# Fitting a minibinder to the helices and strand of a DUF2783 protein

The surface to be covered belongs to a DUF2783 domain-containing protein from Betaproteobacteria. It is mostly helical, with leucines and isoleucines lying beside a tyrosine and several acidic side chains, and it continues into a short, glutamate-rich strand.

Target sequence: MTALPLSDLEDIYDELAEAIDRVGPAQETVFLAKLTLALAHHLGDRALISKLIRDCEMPVEEAESPDTLSL

Starting minibinder, 85 residues: DITVIIILILIAAVVLARNFRPEGGNSVRTYRFRIGNVTAIVRIVARDGEIYVYITFYIRDDDDDDEERPIMTLRRRRFRRRRHQ

The predicted pose of the binder on its target:
């Protein structure tokens, strides 16, 4: 059993970027919502999904200079 | 299931890079994601009219969590397709 190689992750990034460009800004939110639900379904871990939702509600703290890893 | 977590972080990185609005020549934004035993550092660098995305994953094992995990270098310019030539 092999984990996803780096080249697969790069390909997925490109596919996502091209799909977002194709659907346009008006439909980006719906596209991402659909994709998020599909991935959440595959993940099948309600506790993790709930934690991710709470984490994403927190404002992202941006660093203008090199920053430290937050634990 | 670490693979799905990594893919979700990739989605977040794409969205953040798409919405990044650089100001001036050098702009760096650093985002930290901590999900279970996975920590991801997403660095979005605007330089010379291009946007570069660097993602480093740290996976906390029971005993060996200081070993560097796969490093993925994504060089994307605001979701512009370069293959349309």
């Amino acid at each position: 059993m092999t984990a996803l190689p780096l080249s697969d992750l790069e390909d997925i990034y490109d596919e996502l970027a091209e799909a977002i460009d194709r659907v346009g800004p008006a439909q980006e939110t719906v596209f991402l919502a659909k994709l998020t639900l599909a991935l959440a379904h595959h993940l099948g871990d309600r506790a993790l999904i709930s934690k991710l939702i709470r984490d994403c509600e927190m404002p992202v703290e941006e660093a203008e200079s090199p920053d430290t890893l937050s634990l | 299931d670490i693979t799905v977590i990594i893919i979700l972080i990739l989605i977040a990185a794409v969205v953040l890079a798409r919405n990044f609005r650089p100001e001036g020549g050098n702009s760096v934004r650093t985002y930290r994601f901590r999900i279970g035993n996975v920590t991801a550092i997403v660095r979005i660098v605007a330089r010379d009219g291009e946007i570069y995305v660097y993602i480093t994953f740290y996976i906390r094992d029971d005993d060996d969590d200081d070993e560097e995990r796969p490093i993925m270098t994504l060089r994307r310019r605001r979701f512009r397709r370069r293959r349309h030539q």

All structures here are predicted, and every outcome comes from comparing modelled interfaces, with nothing measured. Each round makes one or more changes to the parent sequence, meaning the best binder so far.

## The binder's helix and sheet

Round 1 makes R78L+F79R in a loop near the binder's carboxyl end. The starting design cannot be placed reliably on the target, so neither old residue has contacts to describe. The variant ranks about the same, and the parent sequence stays. Its placement is still uncertain, which leaves no contacts to interpret.

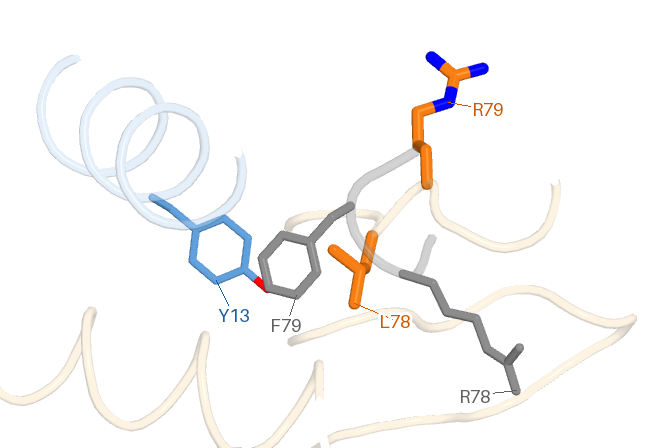
R78L+F79R near target Tyr13, with the old binder laid onto the new pose, old side chains in gray, new ones in orange and target residues in blue. The close-ups each come from a single predicted structure, whose polar contacts are dashed; some don't hold up in repeat predictions, and the text doesn't count them.

Round 2 applies V14A+Y31F+F79N to the same unplaced design, altering its first helix, first strand and that loop. The result is a predicted gain, and all three changes are kept. Binder Ala14 now rests against target Tyr13, Leu16 and Ala17, binder Phe31 meets target Val60, and binder Asn79 finds no consistent partner. A smaller side chain may let the helices approach, and dropping a hydroxyl may suit the nonpolar valine, but the effects cannot be separated.

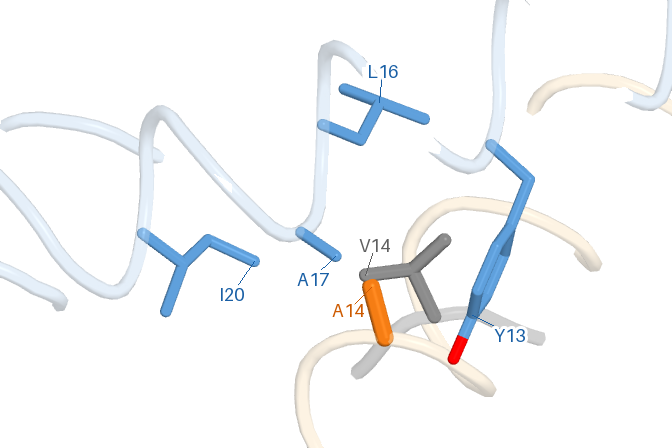
V14A beside target Tyr13, Leu16, Ala17 and Ile20.

Round 3 tests V53H alone, in the third strand, where the valine lies against target Tyr13. This ranks better and becomes the parent sequence. Histidine keeps the packing and adds a hydrogen bond to the tyrosine. Binder Leu10 and Ala13 also reach that ring, and binder Leu16 meets target Val60, while binder Ile5 leaves target Leu52. A flat, polar side chain plausibly helps helix and sheet settle around the tyrosine.

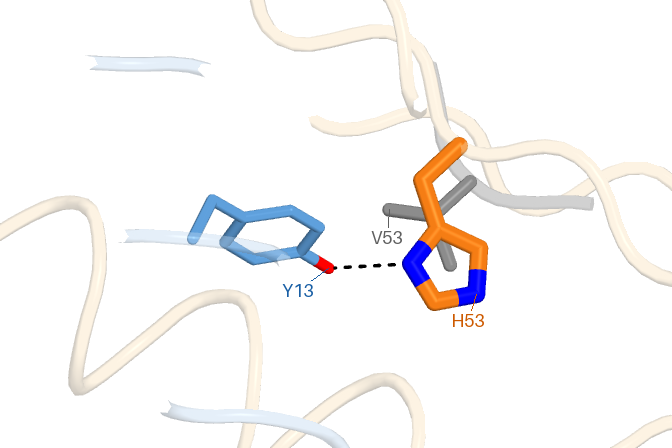
V53H beside target Tyr13.

Round 4 combines I7T+L16V+R32P. In the binder's helix, Ile7 touches target Ile12 and Leu16 touches target Val60. In its first strand, Arg32 holds target Glu61 through a salt bridge and a hydrogen bond between backbones. A large predicted loss follows, and the changes are dropped. The threonine meets target Leu39 instead, the valine has no lasting contact, and the proline only grazes target Val60. Binder Arg29 also loses its salt bridge to target Glu62. Proline lacks an amide hydrogen and fits strands poorly, so broken pairing is a likely contributor.

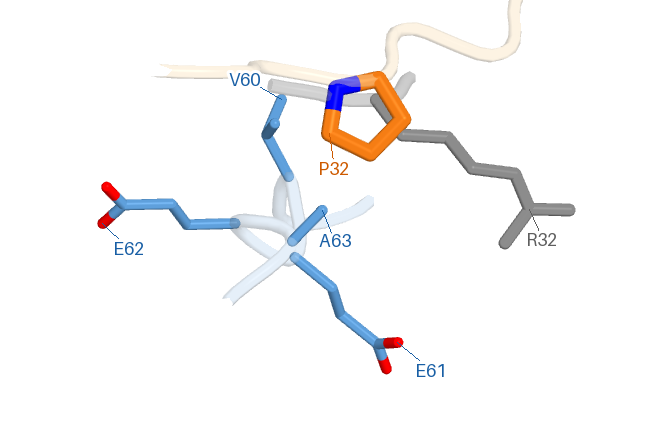
R32P alongside target Val60, Glu61, Glu62 and Ala63.

In round 5, A13M+R29Y replaces a helix alanine that touches target Tyr13 and the strand arginine paired with target Glu62. The design ranks far worse and is set aside. It no longer takes up a dependable position on the target. Crowding by methionine or removal of the charge pair could be responsible.

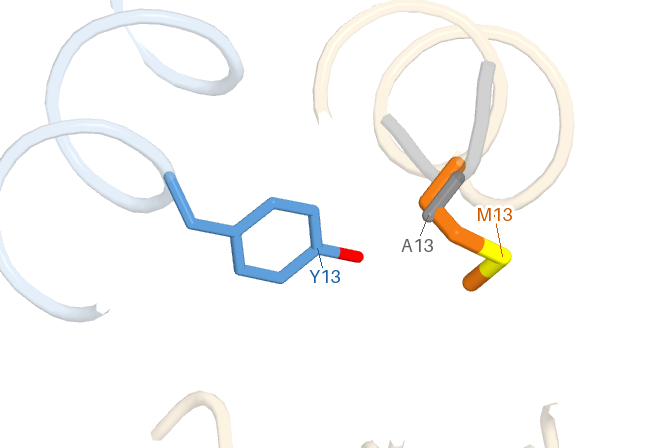
A13M near target Tyr13.

Round 6 tries S27A+I55V. Binder Ser27, in the first strand, has no regular partner, while binder Ile55, in the third, leans on target Tyr13. The ranking is essentially unchanged, so the parent sequence stands. Neither new residue keeps a target contact, suggesting that this part of the packing around the tyrosine is dispensable.

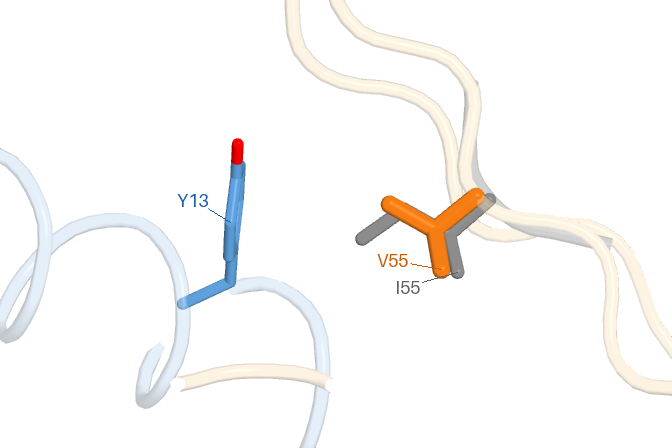
I55V near target Tyr13.

Round 7 makes the single change L10P, at a helix position nestled among target Leu9, Ile12 and Tyr13. The predicted loss is large, and leucine stays. With proline, the binder cannot be placed with confidence. The change probably both removes a well-seated hydrophobic side chain and distorts the helix that presents its neighbours.

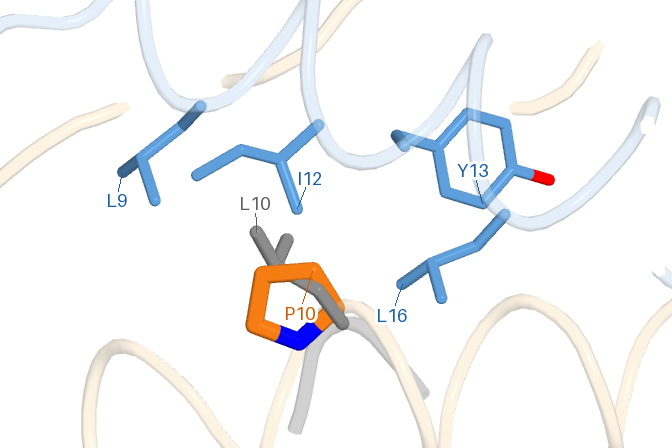
L10P with target Leu9, Ile12, Tyr13 and Leu16.

## The amino terminus and the paired strand

Round 8 introduces D1S+T3E. Binder Asp1 brushes target Leu48, and binder Thr3, at the start of the helix, hydrogen bonds to the backbone of target Ala3. The pair ranks better and is carried forward. Serine makes the same faint contact, while glutamate keeps the hydrogen bond and also packs against the alanine. That packing may help, as may a negative charge at the helix's amino end, though neither change is tested alone.

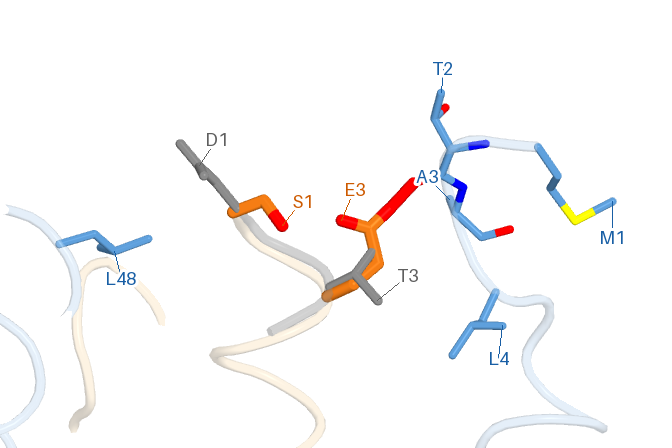
D1S+T3E with target Met1, Thr2, Ala3, Leu4 and Leu48.

Round 9 brings V15Y+R32L+G36W. The helix valine touches target Leu32, and the loop glycine makes a backbone hydrogen bond to target Asp55. The strand arginine engages target Glu61 and here also reaches target Leu69 and Ser70. This variant ranks far worse and is discarded. Tyrosine adds contact with target Glu28, and tryptophan with target Leu48 and Lys51. Leucine preserves the backbone pairing but gives up the salt bridge and the arginine's other partners. Binder Leu10 and Leu16 lose target Leu9 and Val60, respectively, so the added bulk may displace existing packing.

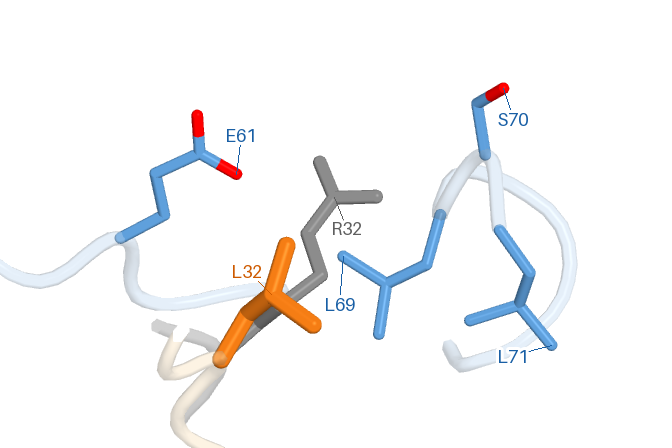
R32L with target Glu61, Leu69, Ser70 and Leu71.

For round 10, the changes are F31Q+R75V. Binder Phe31 lies across target Val60 and Glu62, while binder Arg75, in the fourth strand, scarcely reaches target Glu10. The outcome is a predicted loss, and neither is kept. Glutamine retains only the contact with target Val60, the new valine remains marginal, and binder Tyr58 parts from target Leu71. Losing the broad aromatic face seems the likelier cause.

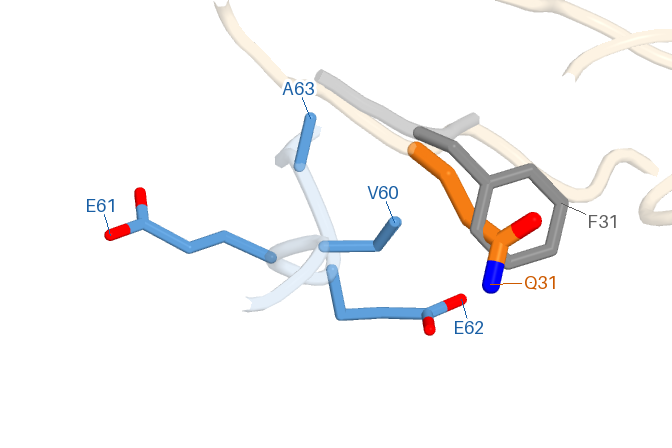
F31Q alongside target Val60, Glu61, Glu62 and Ala63.

Round 11 restores two starting residues with E3T+F31Y, replacing the glutamate on target Ala3 and the phenylalanine on target Val60 and Glu62. It ranks far worse, leaving the parent sequence in place. Threonine shifts to target Leu4 without the hydrogen bond, while tyrosine keeps both partners. The binder's strand gains bonds to target Glu64 and Ser65, but other packing on target Val60, Ala63 and Leu71 disappears. The new polar contacts apparently do not compensate for those lost.

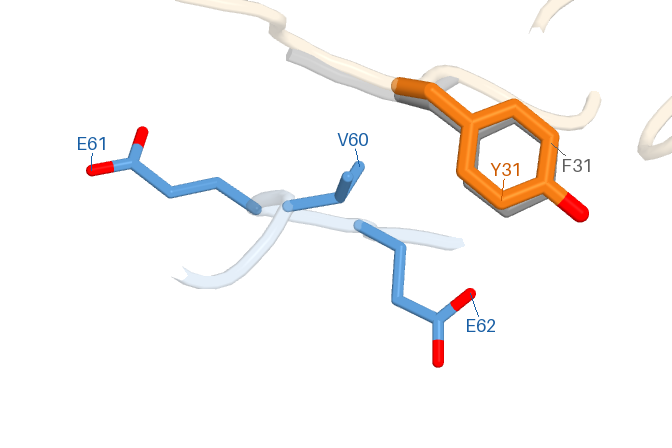
F31Y alongside target Val60, Glu61 and Glu62.

## The helical face and its charged neighbours

Round 12 changes one helix residue, R18Y, where arginine lies against target Ile20 and forms a salt bridge with target Glu28. The result is about level, and arginine is retained. Tyrosine packs against both partners and target Asp21. Binder Asn19 gains a hydrogen bond to target Glu28 and binder Leu74 meets target Leu6, while binder Ala13 leaves target Tyr13. The new contacts may offset the missing salt bridge.

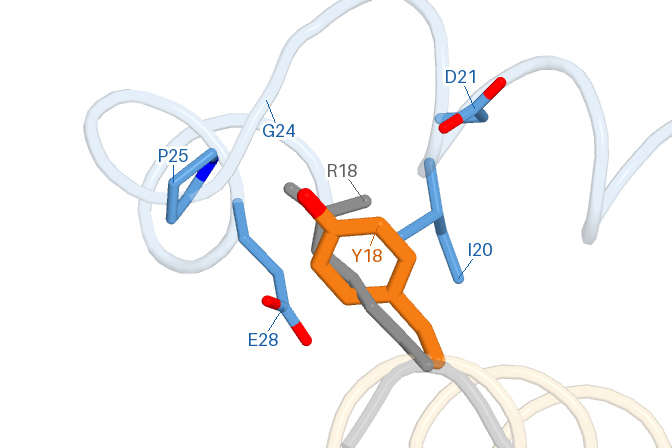
R18Y with target Ile20, Asp21, Pro25 and Glu28.

Round 13, A14V+R18N, alters that same arginine and the helix alanine facing target Tyr13. A large predicted loss rules the pair out. Valine touches target Tyr13, Leu16, Ala17 and Ile20, whereas asparagine hardly reaches the isoleucine. Farther along the helix, binder Glu3 and Ile7 lose target Ala3 and Ile12. Valine may wedge the helices apart despite its extra contacts, and asparagine may lack the reach that arginine and tyrosine share.

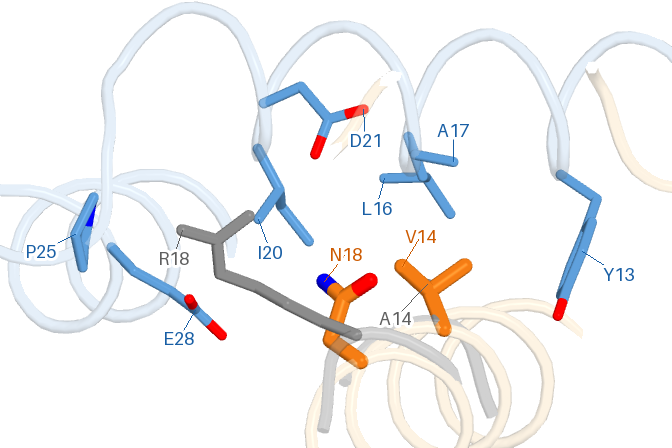
A14V+R18N with target Tyr13, Leu16, Ala17, Ile20 and Glu28.

Round 14 pairs E3T+H53T, at the binder residues that pack against and hydrogen bond to target Ala3 and Tyr13, respectively. The design ranks far worse and is not kept. Binder Thr3 moves to target Thr2 and Leu4, while binder Thr53 preserves both kinds of contact with the tyrosine. Binder Asn19 gains a bond to target Glu28, but other packing on target Tyr13, Val60 and Ala63 is lost. Histidine's shape may matter beyond its hydrogen bond, although E3T, shared with round 11, could also explain the result.

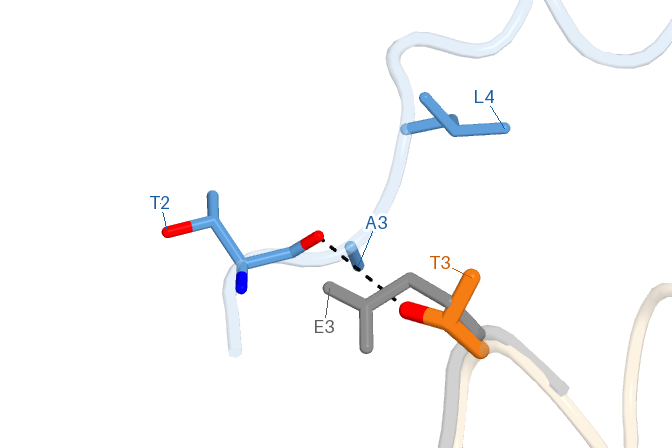
E3T beside target Thr2, Ala3 and Leu4.

In round 15, L8E+R29Q replaces a helix leucine resting on target Leu52 and the arginine bridged to target Glu62. The predicted loss is large, so both are dropped. The new glutamate only skims target Cys56, and glutamine reduces the salt bridge to a hydrogen bond. Binder Ile2 picks up target Thr2, but contacts with target Leu9 and Leu71 are lost. Putting charge into a greasy patch and removing it opposite an acid are both plausible costs.

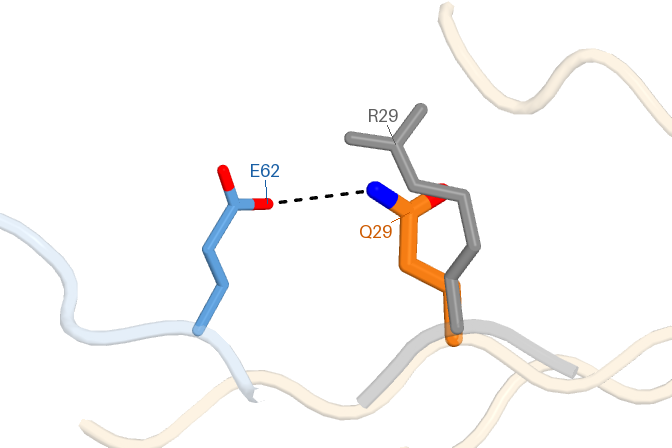
R29Q opposite target Glu62.

Round 16 tests A14P+R32K+R75K. The alanine touches target Tyr13, binder Arg32 engages target Glu61, Leu69 and Ser70, and binder Arg75 grazes target Glu10. The combination ranks far worse and is discarded. Proline contacts target Tyr13, Ala17 and Ile20, binder Lys32 keeps only the backbone bond, and binder Lys75 stays peripheral. Packing on target Ile12 and Leu71 also goes. Proline may bend the helix, and lysine, despite its charge, does not reproduce arginine's contacts here.

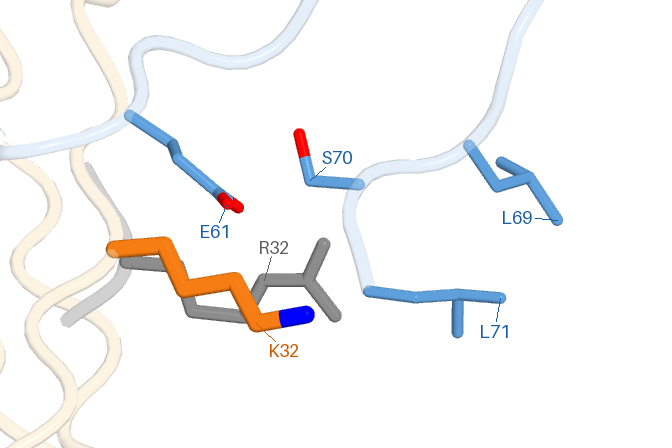
R32K with target Glu61, Leu69, Ser70 and Leu71.

## The acidic flanks of the target's helices

Round 17 makes R76M+R78D. Binder Arg76, in the fourth strand, has no stable partner, while binder Arg78, in the following loop, forms a salt bridge with target Asp14. This gives a predicted gain and a new parent sequence. Methionine settles against target Glu10 and Tyr13, and the aspartate makes no lasting contact. Binder Leu74 gains target Leu6, while binder Ala13 and Tyr58 lose target Tyr13 and Leu71. Packing along the fourth strand appears to outweigh the lost contacts.

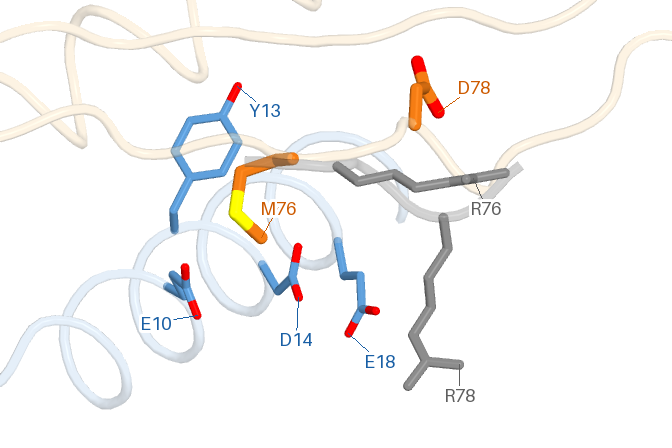
R76M+R78D with target Glu10, Tyr13, Asp14 and Glu18.

Round 18 applies N19R+F33M. The helix asparagine just reaches target Glu28, and the strand phenylalanine sits on target Val60. The variant ranks better and is adopted. Arginine forms a salt bridge with the glutamate and methionine maintains the valine contact, although binder Leu10 leaves target Ile12. The new charge pair is a plausible reason, but the more flexible methionine may contribute too.

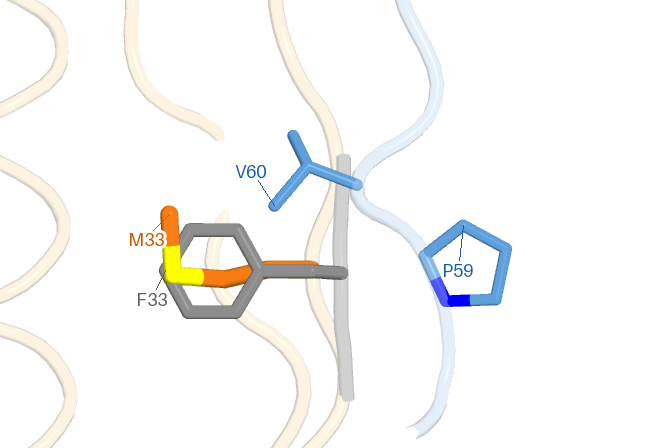
F33M beside target Pro59 and Val60.

## The whole interface

The best design overall carries D1S+T3E+V14A+N19R+Y31F+F33M+V53H+R76M+R78D+F79N. It ranks far better than the start, and its interface is predicted with confidence.

Final sequence: SIEVIIILILIAAAVLARRFRPEGGNSVRTFRMRIGNVTAIVRIVARDGEIYHYITFYIRDDDDDDEERPIMTLRMRDNRRRRHQ

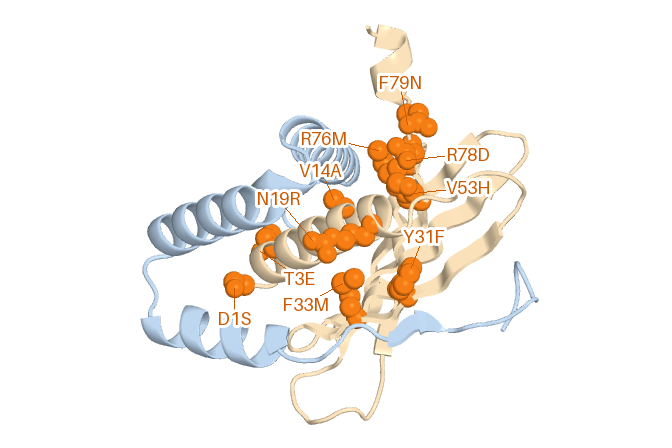
The final complex, with the target in pale blue, the binder in pale orange and side chains that differ from the start as orange spheres.

The predictions favor an unbroken binder helix whose nonpolar positions 4, 6, 7, 8, 10, 11 and 15 cover the target's leucine-rich surface. They prefer glutamate at binder position 3, a small alanine at 14, a long or broad side chain at 18, and arginine at 19 opposite target Glu28.

Around target Tyr13, they favor histidine at binder position 53, the only gain traced to a single change, with nonpolar residues at 74 and 76 extending the packing. Along the target's strand, they favor backbone pairing through binder positions 30 and 32, arginines at 29 and 32 facing target Glu62 and Glu61, and hydrophobic side chains at binder positions 16, 31 and 33 around target Val60.

The predictions argue against proline in the contact helix or paired strand, charge at binder position 8, extra bulk at 13 to 15, polar groups at 31, and replacement of either first-strand arginine. Apart from proline at position 10, these cautions come from combined changes, so each is an inference about its own position.